The target is a type II toxin-antitoxin system RelE/ParE family toxin from Thermoleophilia.

Target sequence: MANDEPRAAMVAGPDGREVVLLARIRKDKIARDHPELVDRLDAVIETVAKPDHFEPDALPARTRFYRRNVGPSRWLMVVVSYEQQPTRIITALANRKDPKRWKP

Starting minibinder sequence: SEELLSMVEDIQFELEEAKQIPEYKGNYALANAARRLLRIAFQVKEGLPSAKENYREFMKIYPGALKDPKLKRIALKALKAIKKSQ

Every structure and binding outcome here comes from computation, with no experimental measurement behind it.

The first variant is S6D/P63K. The binder's S6, in helix 1, grazes target R96, while its P63, in helix 4, makes no stable contact. The variant is predicted to bind worse than the starting design, which remains the incumbent. It cannot be placed reliably on the target, and the two substitutions' effects cannot be separated.

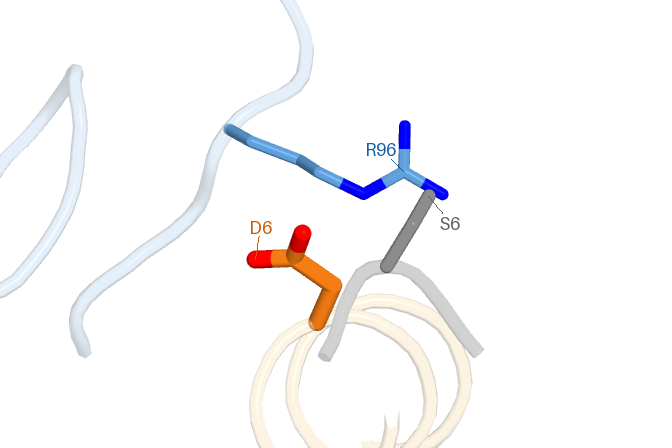
S6D beside target R96, with the old side chain in gray, the new one in orange and the target residue in blue. In every panel, a dashed line is a polar contact in that particular model; the text counts only contacts that most of the models share.

E9D shortens a helix 1 glutamate that hydrogen-bonds to target S73 and the backbone of R96, forms a salt bridge with R96, and meets N95 through packing and a backbone hydrogen bond. Predicted binding is far worse, and no dependable pose emerges. Aspartate keeps the charge but may be too short to reach these partners.

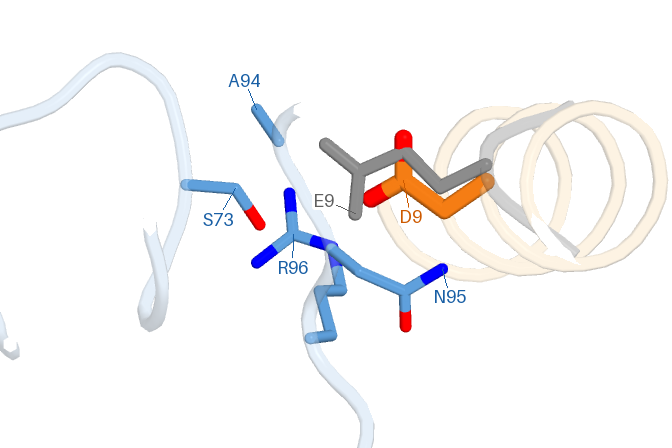
E9D, overlaid on the earlier design's pose, with target S73, A94, N95 and R96.

E9Q replaces the same glutamate, the partner of target S73, N95 and R96, with its neutral amide. This variant is also predicted to bind far worse, and its placement is uncertain. Length alone seems insufficient, since glutamine lacks the charge and turns one hydrogen-bond acceptor into a donor.

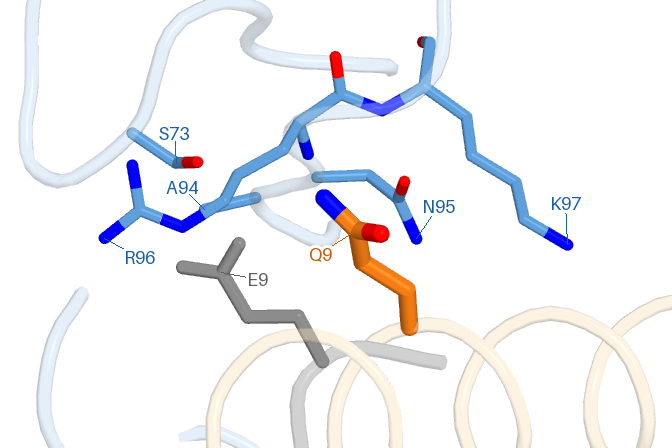
E9Q, overlaid on the earlier design's pose, with target S73, A94, N95, R96 and K97.

E9R puts a long, positive side chain into that same polar network. The prediction is again for far worse binding, without a trustworthy pose. Arginine probably repels target R96 and cannot accept the hydrogen bonds that glutamate does.

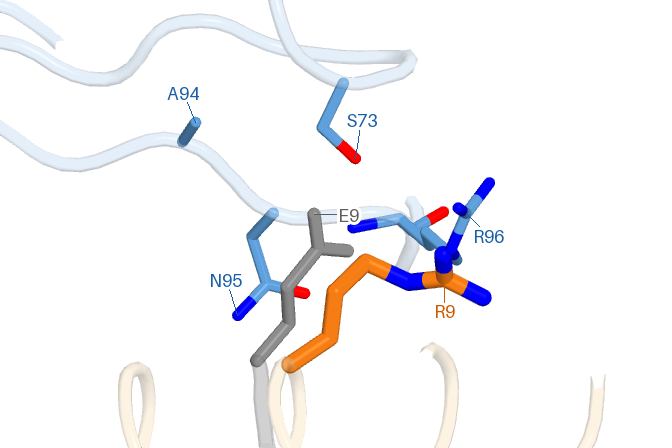
E9R, overlaid on the earlier design's pose, with target S73, A94, N95 and R96.

E16N/L38A alters both contacting helices. Binder E16 hydrogen-bonds to target H34 and T91 and rests against H34 and L93, though it lies near the like-charged D33. Binder L38, in helix 2, leans on that same D33. The pair is predicted to bind far worse and yields no reliable complex. Shortening both side chains may sacrifice hydrogen bonds and packing together, but neither can be blamed alone.

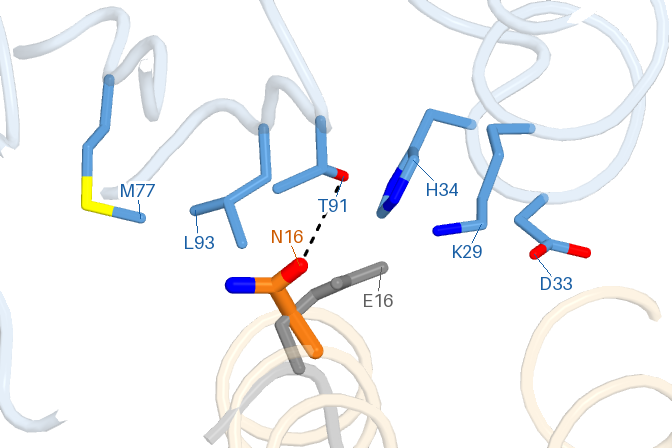
E16N with target K29, D33, H34, M77, T91 and L93.

R39A removes a helix 2 arginine that only brushes target R32. Predicted binding is about the same, so the incumbent stays. Alanine makes no lasting contact, suggesting that this position contributes little.

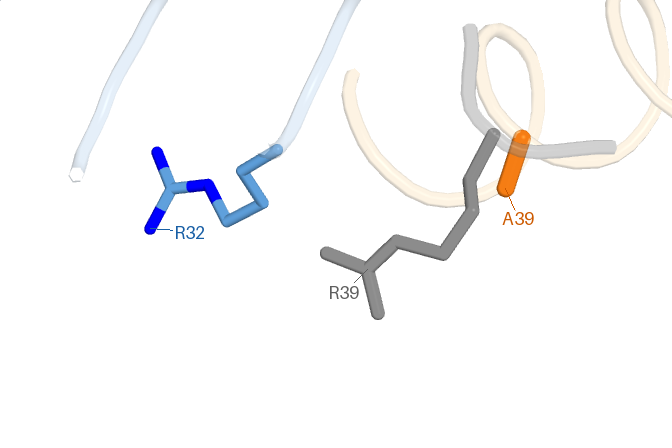
R39A with target R32.

L38R exchanges the leucine lying against target D33 for a positive residue. The variant is predicted to bind far worse, with no well-defined pose. A salt bridge to D33 might look available, but the site more likely needs nonpolar packing and accommodates a bulky charged group poorly.

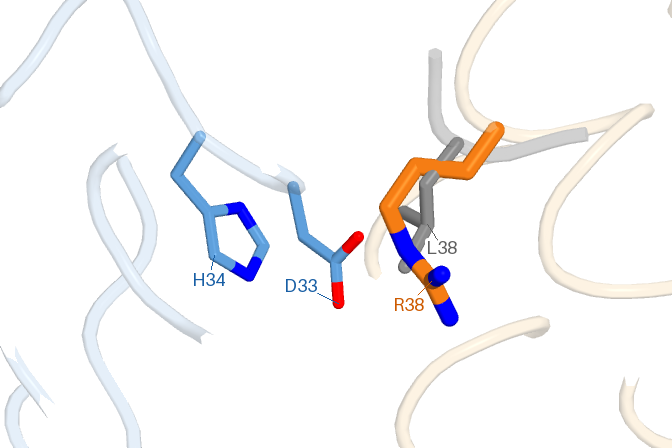
L38R with target D33 and H34.

L38M/G47K changes that leucine beside target D33 again, along with a binder loop glycine that has no regular contact. There is little change in predicted binding, and neither substitution is kept. The new methionine lies against target D33 and H34, the lysine stays free of the target, and binder E2 gains a salt bridge with target R74. The result is consistent with position 38 accepting a nonpolar side chain of roughly leucine's size.

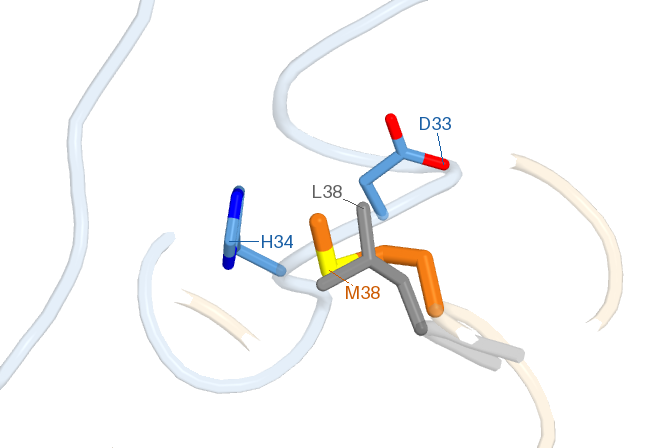
L38M with target D33 and H34.

S6D/V44I revisits the serine at the edge of target R96 and adds a change at helix 2's V44, which has no persistent contact. This variant is predicted to bind better and becomes the incumbent. Binder D6 forms a salt bridge with target R96, binder E9 loses its own bridge to that arginine, and I44 remains off the interface. The new charge pair is a plausible cause, although isoleucine could help by stabilizing the binder. The earlier S6D/P63K result may therefore reflect P63K, but none of these substitutions is tested alone.

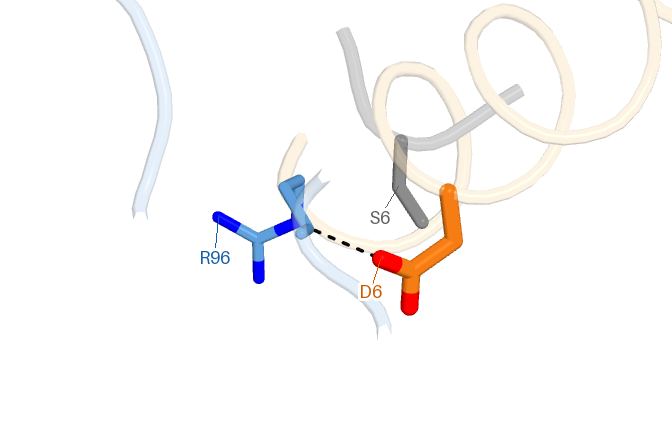
S6D with target R96.

L5I/E9V introduces two beta-branched residues into helix 1. In the new incumbent, L5 rests on target R96, while E9 hydrogen-bonds to target S73 and the R96 backbone and contacts N95 and R96. Binding is predicted to be far worse, and the complex is poorly defined. Valine cannot make the side-chain hydrogen bonds, which fits the other results at position 9, though L5I may also contribute.

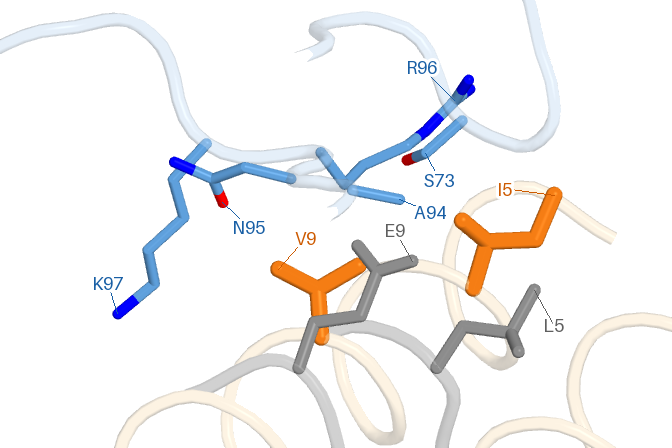
L5I/E9V with target S73, A94, N95, R96 and K97.

Q43N shortens a helix 2 glutamine that does not consistently reach the target. The variant is predicted to bind about as well as the incumbent and is set aside. Asparagine makes no contact either, so the interface probably has little to gain or lose.

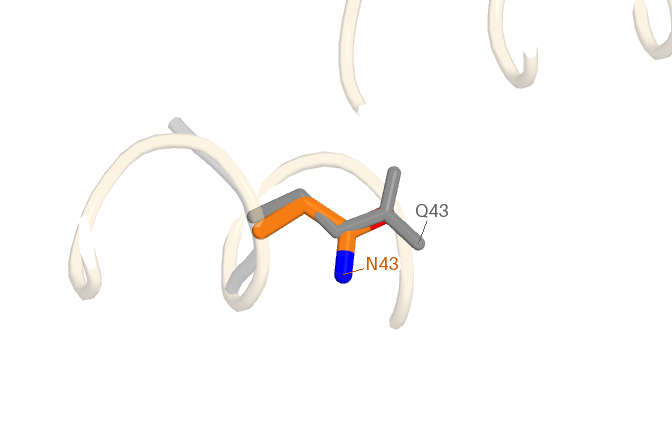
Q43N, with no target residue close enough to be drawn.

K45E reverses the charge of a helix 2 lysine that forms a salt bridge with target E36. Far worse binding is predicted, and the binder finds no convincing placement. The likely reason is that an attractive pair has become two opposing carboxylates.

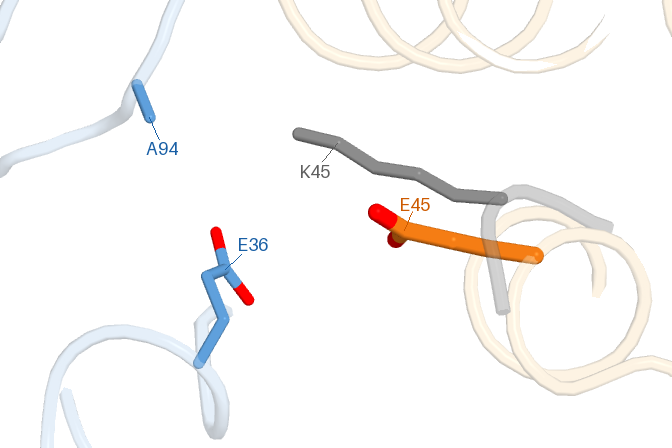
K45E with target E36 and A94.

A33V enlarges a helix 2 alanine with no stable target contact. Predicted binding is essentially unchanged, and the incumbent stands. Valine also stays clear of the target, and the binder appears to tolerate the extra bulk.

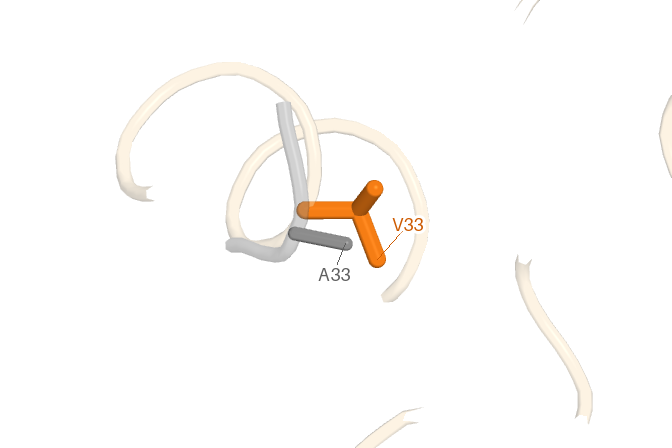
A33V, with no target residue close enough to be drawn.

S1D adds a negative charge at the binder's N-terminus, where serine has no regular partner on the target. The prediction barely moves, and the substitution is dropped. Aspartate finds no partner either, suggesting that added charge does little without a nearby counterpart.

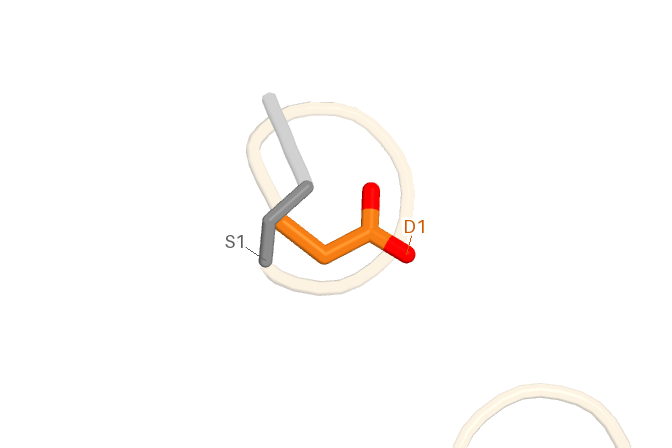
S1D, with no target residue close enough to be drawn.

R35V replaces a helix 2 arginine that forms a salt bridge with target D33 in the incumbent. The variant is predicted to bind about the same and is not carried forward. Valine loses the bridge but sits against target R32. That packing, perhaps with the removal of a positive charge near R32, may offset the loss.

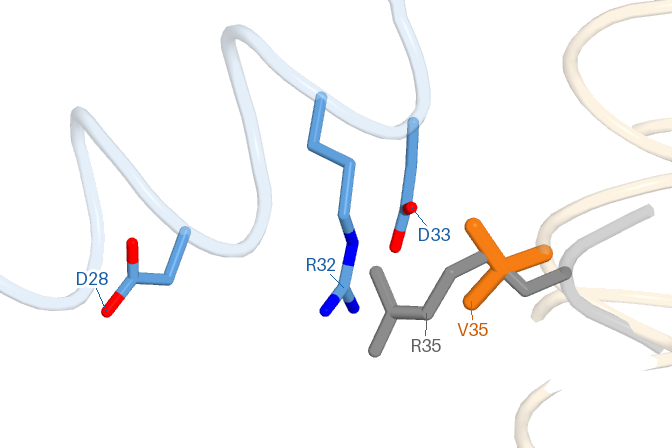
R35V with target D28, R32 and D33.

E2Y places an aromatic ring near the start of helix 1, where glutamate forms a salt bridge with target R96. Predicted binding stays level, leaving the incumbent in place. Tyrosine lies against R96, while binder E9 loses its packing with that residue. One contact seems to replace another, and binder D6 is still available to balance the arginine's charge.

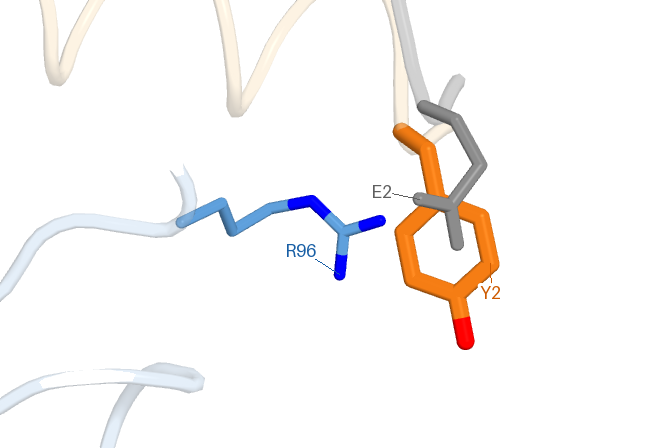
E2Y with target R96.

E23L makes a helix 1 glutamate nonpolar at a position without a consistent target contact. The variant is predicted to bind far better and becomes the incumbent. Leucine itself only skims target K29, but contacts shift elsewhere. Binder F13 gains packing with target K97, binder Y24 with target L59, and binder E16 with target T91 in place of H34 and L93. Binder K19 also no longer lies close to the like-charged target K29. The leucine's slight contact does not explain so large a gain, which may instead come from a subtle reseating of helix 1.

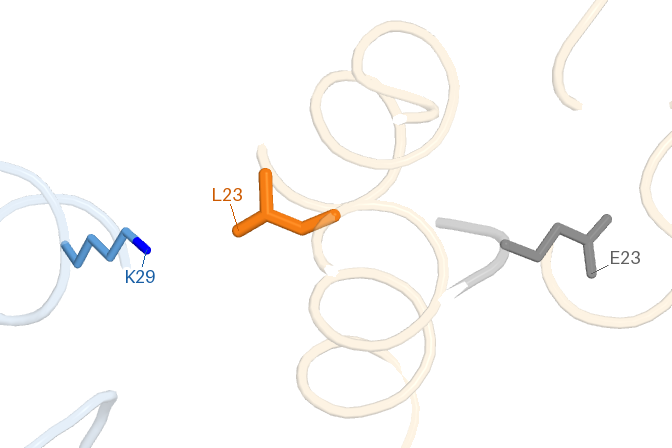
E23L with target K29, the old binder overlaid on the new pose.

K19N/R35V replaces two binder residues that each form a salt bridge with target D33. Binder R35 also rests against D33 and the like-charged target R32. The combination is predicted to bind far worse and has no reliable pose, so it is discarded. Because R35V alone is neutral in the previous incumbent, the cause may be K19N or the loss of both positive partners of D33 at once.

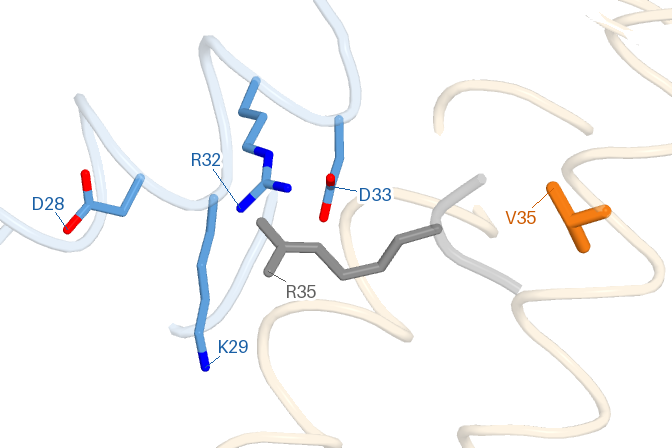
R35V, overlaid on the earlier design's pose, with target D28, K29, R32 and D33.

The best design overall carries S6D/E23L/V44I. It is predicted to bind far better than the starting design, and its interface is modelled with confidence.

Final sequence: SEELLDMVEDIQFELEEAKQIPLYKGNYALANAARRLLRIAFQIKEGLPSAKENYREFMKIYPGALKDPKLKRIALKALKAIKKSQ

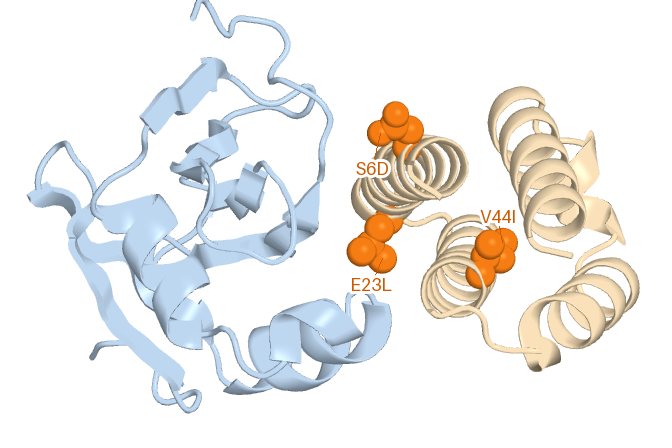
The final complex, with the target in pale blue, the binder in pale orange and the side chains that differ from the start as orange spheres.

The predictions favor a binder whose first helix presents glutamate at position 9 to target S73, N95 and R96, apparently for both its reach and its carboxylate. Nearby, the best design surrounds target R96 with binder E2, L5 and D6, although tyrosine serves equally at position 2. Further along, binder F13 covers target M77 and L93, E16 hydrogen-bonds to target H34 and T91, E17 pairs with target R64, and Y24 meets target L59, P60 and E83. None of these four is varied alone. Leucine in place of glutamate at position 23 gives the largest predicted gain, probably indirectly.

Around target D33 to E36, the predictions favor leucine or methionine at binder position 38, lysine at 45, and a positive partner for D33, such as binder K19. Binder F42, which is never varied, lies against target P35 and E36. Binder positions 1, 33, 39, 43 and 47 appear tolerant of the changes tried. The changes to avoid are replacing E9, placing arginine at 38, reversing the charge at 45, shortening E16 and L38 together, and removing K19 and R35 together.